The target is a Pseudomonas response regulator containing CheY-like receiver, AAA-type ATPase and DNA-binding domains.

Target sequence, which may cover just one domain: MVEHSQPPHVLVVEDEILLNTVLCEAFREEGFKVSGVNDANEALQLLKACSGKVDLLVTDVRMPGELDGLELGWFVAELWPAVPVLTVSGYTGDARRRPVGPFLAKPFAIESLMFNANRLMARGTDWRE

Starting binder sequence: LEEFIRILKEIRAELQDPQRGVQNVLNLVERLRREFPERRELTETLNRIASGAIYNPHVARLIVEVQIRRAERELARRRAQ

The two are predicted to dock like this:
């Protein structure tokens, strides 16, 4: 018997409300289940509540609060290593603070966002490669 | 539906060109408002972004790109029936 999988679940972490809304809309248009949150603490609360059952984390780097998106990615990679992390940000000059996974620079096109997201989810547990 | 997509692609092109001013975007959004009044929420959102104190062409471009992808799917669906 072939079981249909549920749609992949994307968690979008972005403090700018309009950008968060359009990113969530973009993923929903492609058929994903989407949750949008506005800071790293909300993202961690959601991940804890679902025991890390999220197929992709998309996070901006700069966000208000005590954790930024790079730190969020590092925590998620430690606590839920099977969850792929796509980091989105504008230009930064600090090479010492590397994202755990691929980095997508602003400004980006929806096509680039979806290409990176689908590629990460297709790699399964090897997404960091 | 084809004309809607065409105008959206013109807006996308204006948003991608850093040498073009925001006025071209506003003119195209006004044309979109006049020709497609049923899309009021979209045109009001684009107008607010383009006329705001801090112009954010990336967010506007992402909105337009989502709308193009949605409309092209609908057009393809109609042609495949």
């Amino acid at each position: 018997m072939v079981e249909h999988s549920q749609p992949p679940h994307v968690l979008v972490v972005e403090d700018e409300i309009l950008l968060n809304t359009v990113l969530c809309e973009a993923f929903r248009e492609e058929g994903f289940k989407v949750s949008g949150v506005n800071d790293a603490n909300e993202a961690l609360q959601l991940l804890k509540a679902c025991s890390g059952k999220v197929d992709l984390l998309v996070t901006d780097v700069r966000m208000p609060g005590e954790l930024d998106g790079l730190e969020l990615g590092w925590f998620v990679a430690e606590l839920w290593p099977a969850v792929p992390v796509l980091t989105v940000s504008g230009y930064t000059g600090d090479a010492r603070r590397r994202p755990v996974g691929p980095f997508l620079a602003k400004p980006f096109a929806i096509e680039s966002l979806m290409f990176n997201a689908n590629r990460l989810m297709a790699r399964g547990t090897d997404w960091r490669e | 539906l084809e004309e809607f997509i065409r105008i959206l692609k013109e807006i996308r092109a204006e948003l991608q060109d850093p040498q073009r001013g925001v006025q071209n975007v506003l003119n195209l959004v006004e044309r979109l408002r006049r020709e497609f009044p049923e899309r009021r929420e979209l045109t009001e959102t684009l107008n607010r972004i383009a006329s705001g104190a801090i112009y954010n062409p990336h967010v506007a471009r992402l909105i337009v790109e989502v709308q193009i992808r949605r409309a092209e799917r609908e057009l393809a669906r109609r042609r495949a029936q």

Every structure and outcome here comes from computational prediction, and none from an assay.

The first round makes V66→D and R70→L in the binder's fourth helix. V66 rests against the target's A26 and I110, and R70 forms a salt bridge with its E29. The edits are predicted to render the binder far less potent, and are dropped. No reliable complex emerges. A carboxylate probably sits badly on a nonpolar patch ringed by glutamates, and leucine cannot keep the salt bridge, so either edit could be responsible.

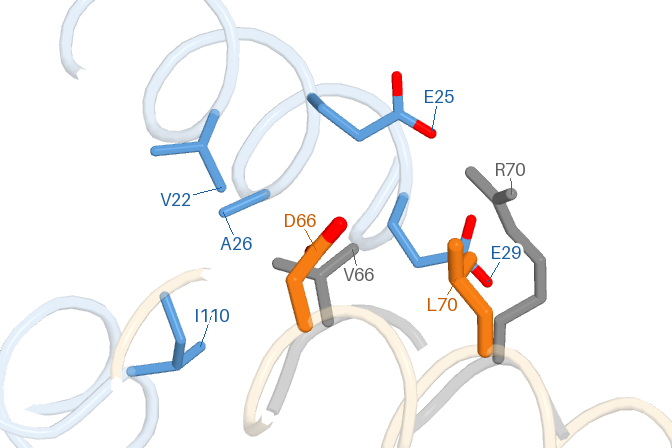
V66→D and R70→L laid onto the earlier design's pose near the target's A26, E29 and I110, with old side chains gray, new ones orange and target residues blue. Dashes in these pictures mark polar contacts in a single prediction; a bond that most other predictions lack is treated as absent in the text.

Next come N24→R in helix 2 and T45→R in helix 3. N24 has no consistent contact with the target, and T45 only grazes its L18. The pair is predicted to enhance affinity, and both edits are carried forward. R45 forms a salt bridge with the target's E25, while R24 stays out of contact and the binder's I49 loosens from the target's L18. The new charge pair is the likeliest explanation, though it is not tested alone.

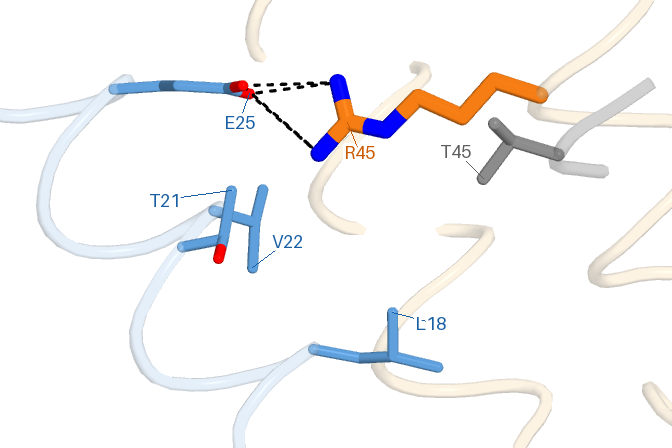
T45→R with the target's L18, T21, V22 and E25.

Round three combines R61→L and V66→R in helix 4. R61 at this stage hydrogen-bonds to the backbone of the target's F108, and V66 still lies against the target's A26 and I110. Versus the best design so far, the variant is expected to bind much worse, and it is discarded. Its placement is too uncertain to read contacts from. Leucine cannot supply that hydrogen bond, and the small nonpolar site at 66 may tolerate a long cation as poorly as an anion.

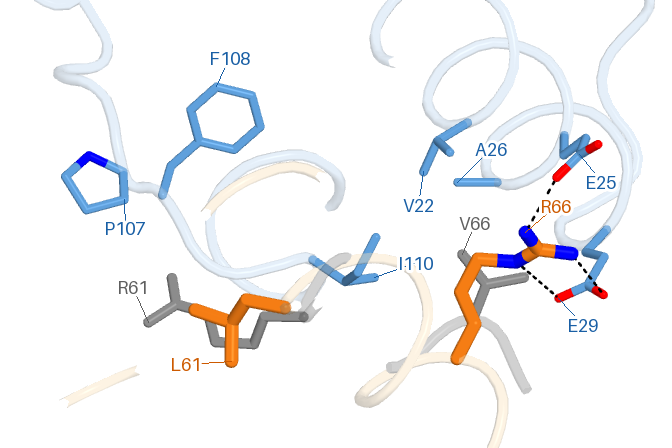
V66→R and R61→L with target residues including A26, F108 and I110.

Round four makes I11→M in helix 1, A50→V in helix 3 and V66→I. Of the old residues, only V66 engages the target, through A26 and I110. Together the edits render the binder more potent in the prediction, and all are kept. I66 holds the valine's contacts and also reaches the target's E25 and E29. M11 and V50 stay off the interface, and the binder's V59 loses touch with the target's L18. A slightly larger aliphatic side chain plausibly fills the site better, though the other edits may contribute through the binder's fold.

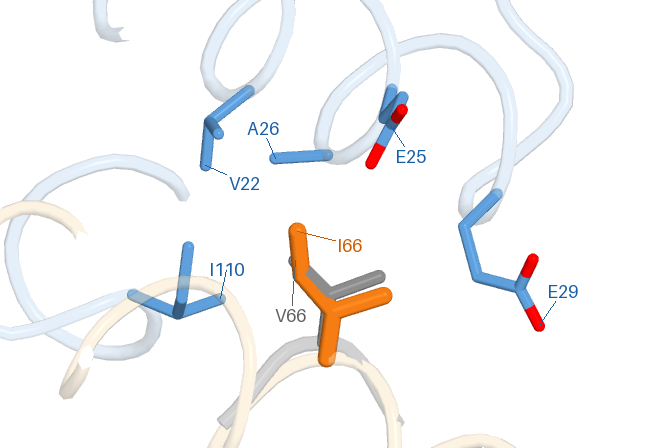
V66→I with the target's V22, E25, A26, E29 and I110.

R61→L and R70→L are then tried together, replacing the hydrogen bond to the target's F108 backbone and a salt bridge to its E29. The predicted effect is a large loss of affinity, and neither edit stays. L61 falls out of contact, and L70 touches E29 with no charge to offer. Elsewhere, the binder's L62 leaves the target's F108, I66 leaves its E25, and R73 loses the salt bridge to its E29. This suggests that the arginines help seat the whole helix.

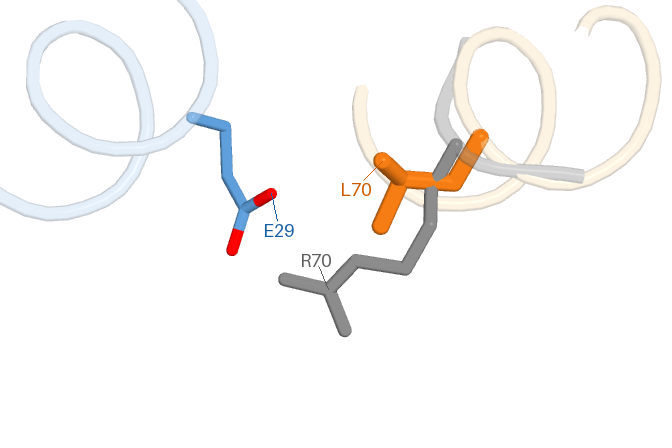
R70→L beside the target's E29.

Round six pairs H58→L with R61→L. H58, near the start of helix 4, lies along the target's K106, P107 and F108, and like R61 it hydrogen-bonds to the F108 backbone. Against the best design so far, predicted binding is far worse, so the pair is set aside. The binder finds no dependable position. Exposed backbone in a loop is well served by polar partners, and the leucines presumably leave it unsatisfied.

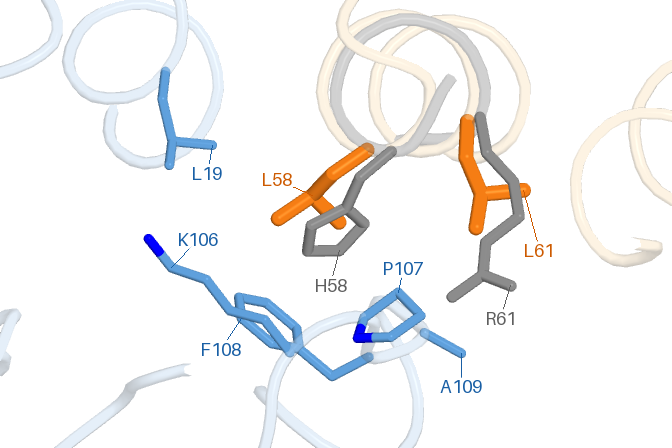
H58→L and R61→L with the target's L19 and its loop from K106 to A109.

Round seven makes R61→Q, L62→V and R70→H, all in helix 4. R61 bonds to the target's F108 backbone, L62 nestles against its V22, F108 and I110, and R70 pairs with its E29. These edits are computed to make the binder much less potent, and are not kept. There is no trustworthy complex to inspect. Valine probably underfills the hydrophobic site, glutamine is shorter and uncharged, and a mostly neutral histidine is a weak partner for glutamate.

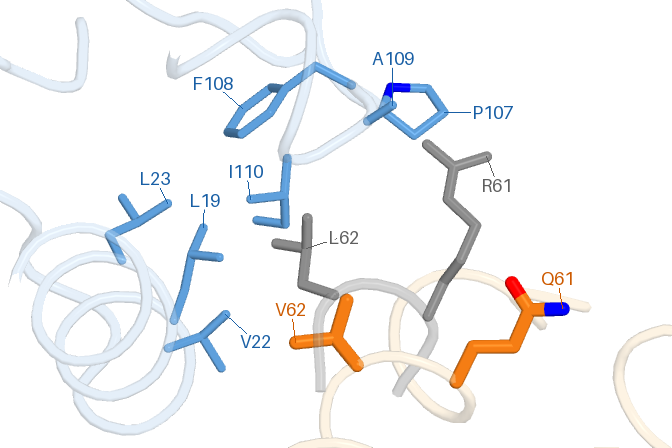
L62→V and R61→Q with target residues including V22, F108 and I110.

R45→N and E65→D follow. R45 holds the salt bridge to the target's E25, while E65, in helix 4, lies against the target's A109 and I110 and hydrogen-bonds to the I110 backbone. The pair is predicted to be strongly affinity-reducing and is dropped. The docking becomes uncertain. Asparagine gives up the charge, and aspartate, though still acidic, may be a methylene too short to reach the backbone.

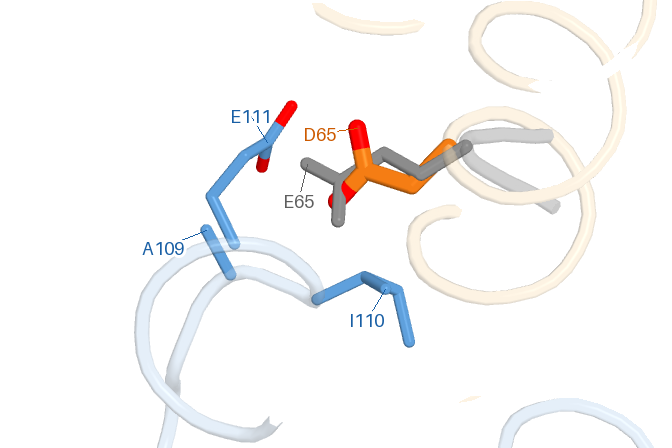
E65→D with the target's A109, I110 and E111.

Round nine makes R69→K and R73→Y farther along helix 4. R69 forms a salt bridge with the target's E30 and leans on its I110. R73 pairs with the target's E29 and E30 and bonds to the E29 backbone. Compared with the best design so far, the variant should bind far worse according to the prediction, and it goes no further. No convincing arrangement appears. Tyrosine removes a charge from an acidic patch, and lysine may not reproduce the broad hydrogen bonding of a guanidinium group.

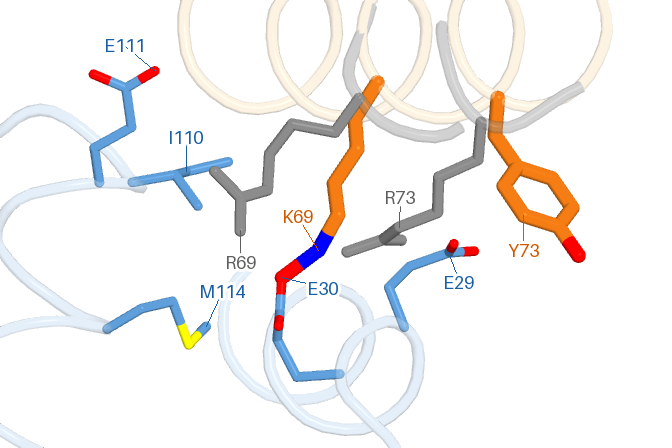
R69→K and R73→Y with target residues including E29, E30 and I110.

Round ten brings I49→W in helix 3, N56→R in the following loop and I63→W in helix 4. I49 and N56 just brush the target's L18 and E16 respectively, and I63 sits against its V22. The edits leave the binder far less potent in the model, and none is retained. W49 covers the target's L18 and V22, R56 forms a salt bridge with its E16, and W63 keeps its V22 while hydrogen-bonding to its E25. The binder's V59 and L62 also gain contact with the target's L18 and A109 respectively, but R61 loses its backbone bond. These contacts do not explain so large a loss, though the bulky rings may strain the fit.

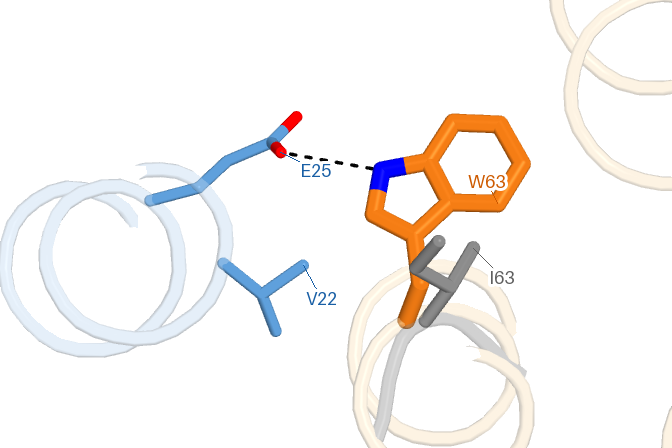
I63→W with the target's V22 and E25.

R70→K and R73→D come next. Both arginines pair with the target's E29, and R73 also engages its E30 and the E29 backbone. The computed effect is sharply affinity-reducing, so the arginines remain. K70 preserves the salt bridge to E29, whereas D73 makes no lasting contact. That points to the charge reversal as the likelier cause, since it puts an acid opposite the target's glutamates.

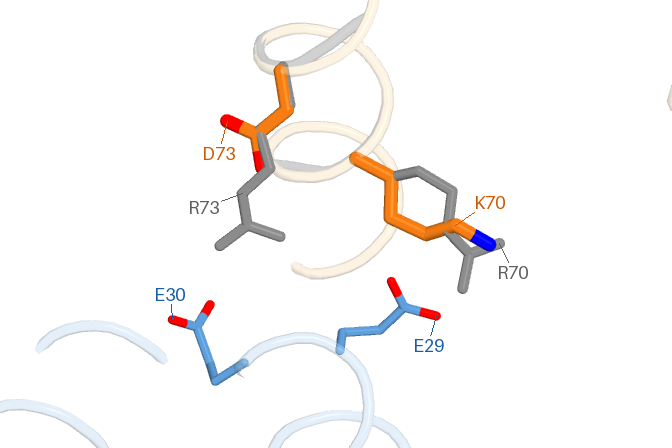
R70→K and R73→D with the target's E29 and E30.

Round twelve makes N47→H in helix 3, I54→H in the loop after it and I68→M in helix 4. None of the old residues touches the target consistently. Versus the best design so far, the variant is predicted to bind better, and all three edits are carried forward. The new side chains also stay off the target, while the binder's R61 trades its bond to the target's F108 backbone for contact with A109. The contacts give no clear reason for the gain, which may arise within the binder's own fold.

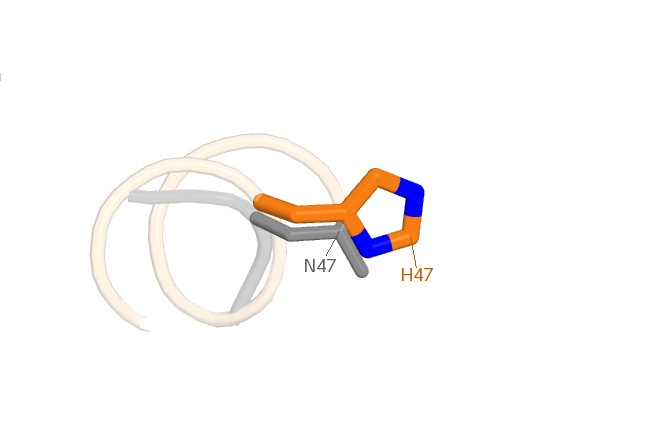
N47→H, with no target residue close enough to be drawn.

Round thirteen combines E65→K with R73→Y. E65 still meets the target's A109 and I110, including the I110 backbone, and R73 bridges its E29 and E30. The edits are expected to render the binder much less potent, and are discarded. The complex cannot be placed with confidence. Lysine cannot accept a hydrogen bond from a backbone amide as glutamate can, and tyrosine again removes the charge at 73. Both losses probably matter.

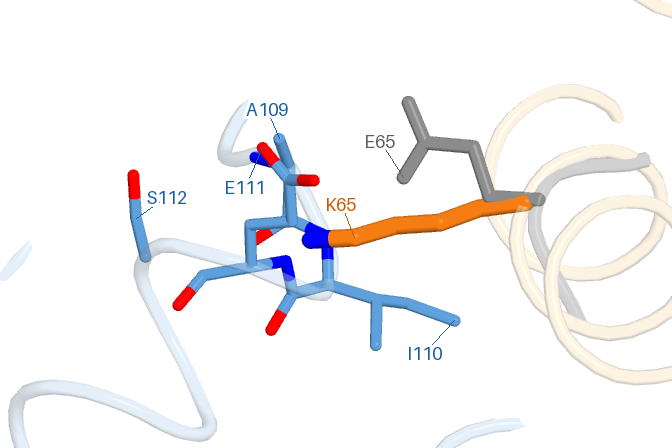
E65→K laid onto the earlier design's pose, with the target's A109, I110, E111 and S112.

Round fourteen makes A53→I and N56→V in the loop before helix 4, along with R61→L. A53 is out of contact, N56 now hydrogen-bonds to the target's E16, and R61 lies against its A109. The prediction marks the set as heavily affinity-reducing, and it is dropped. None of the new side chains holds on to the target. Nonpolar replacements seem to give up useful contacts at this edge without finding others.

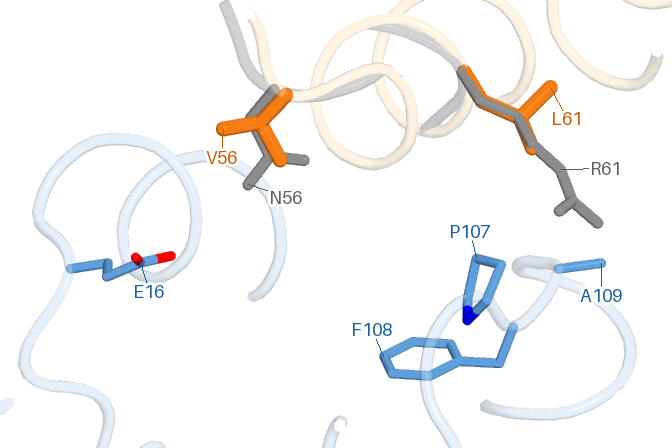
R61→L and N56→V with the target's E16, P107, F108 and A109.

R69→F and R73→H are tried next. R69 pairs with the target's E30 and touches its I110, and R73 pairs with its E29 and E30. Relative to the best design so far, modelled binding is far worse, and the edits are not kept. No credible binding mode results. Phenylalanine might suit I110, but neither ring is likely to replace an arginine's charge against the glutamates.

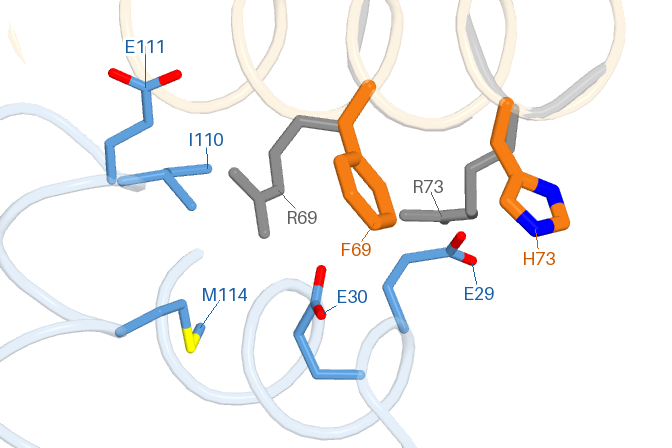
R69→F and R73→H laid onto the earlier design's pose, with target residues including E29, E30 and I110.

Round sixteen makes V50→A, restoring the starting residue, with P57→V at the start of helix 4 and R61→L. Only R61 contacts the target, at A109. The edits render the binder far less potent by prediction, and are set aside. All three new residues are out of contact. The binder's Q19 now meets the target's P107, and Y55 reaches the target's E16 and L19 backbone, but R45 loses its salt bridge to the target's E25. The binder appears to shift, perhaps through loss of the arginine or of the proline's rigidity.

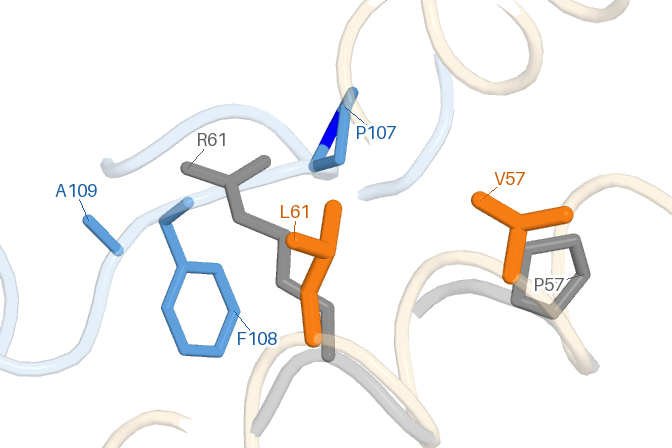
R61→L and P57→V with the target's P107, F108 and A109.

The best design overall comes from round twelve and carries I11→M, N24→R, T45→R, N47→H, A50→V, I54→H, V66→I and I68→M. It is predicted to bind far better than the starting binder, with a confidently modelled interface.

Final binder sequence: LEEFIRILKEMRAELQDPQRGVQRVLNLVERLRREFPERRELTERLHRIVSGAHYNPHVARLIVEIQMRRAERELARRRAQ

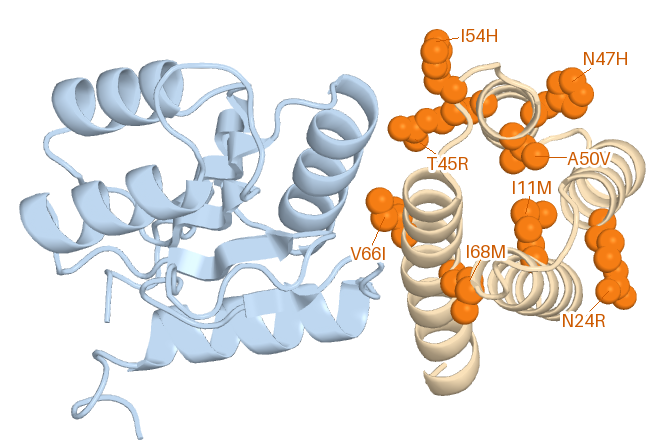
The whole final complex, with the target pale blue, the binder pale orange and side chains that differ from the start as orange spheres.

The predictions favor a binder whose fourth helix lays aliphatic side chains across the target's hydrophobic patch: V59 on L19, L62 on V22 and I110, I63 on V22, and I66 on A26 and I110. Around that patch, the target's glutamates favor arginines, with the binder's R45 facing E25, R70 facing E29, R69 facing E30, and R73 between E29 and E30.

The other edge calls for polar groups with the right reach: the binder's H58 to the target's F108 backbone, E65 to its I110 backbone and N56 to its E16. R61, beside the target's A109, also seems worth keeping, since every variant that replaces it is predicted to bind far worse.

The predictions disfavor charge at binder position 66, a smaller residue at 62, tryptophans at 49 and 63 together, a shortened or positive side chain at 65, and the loss of arginine at 69, 70 or 73. Extra contacts alone do not ensure better predicted binding. Because every round changes several residues at once, these preferences are inferences from combinations of edits.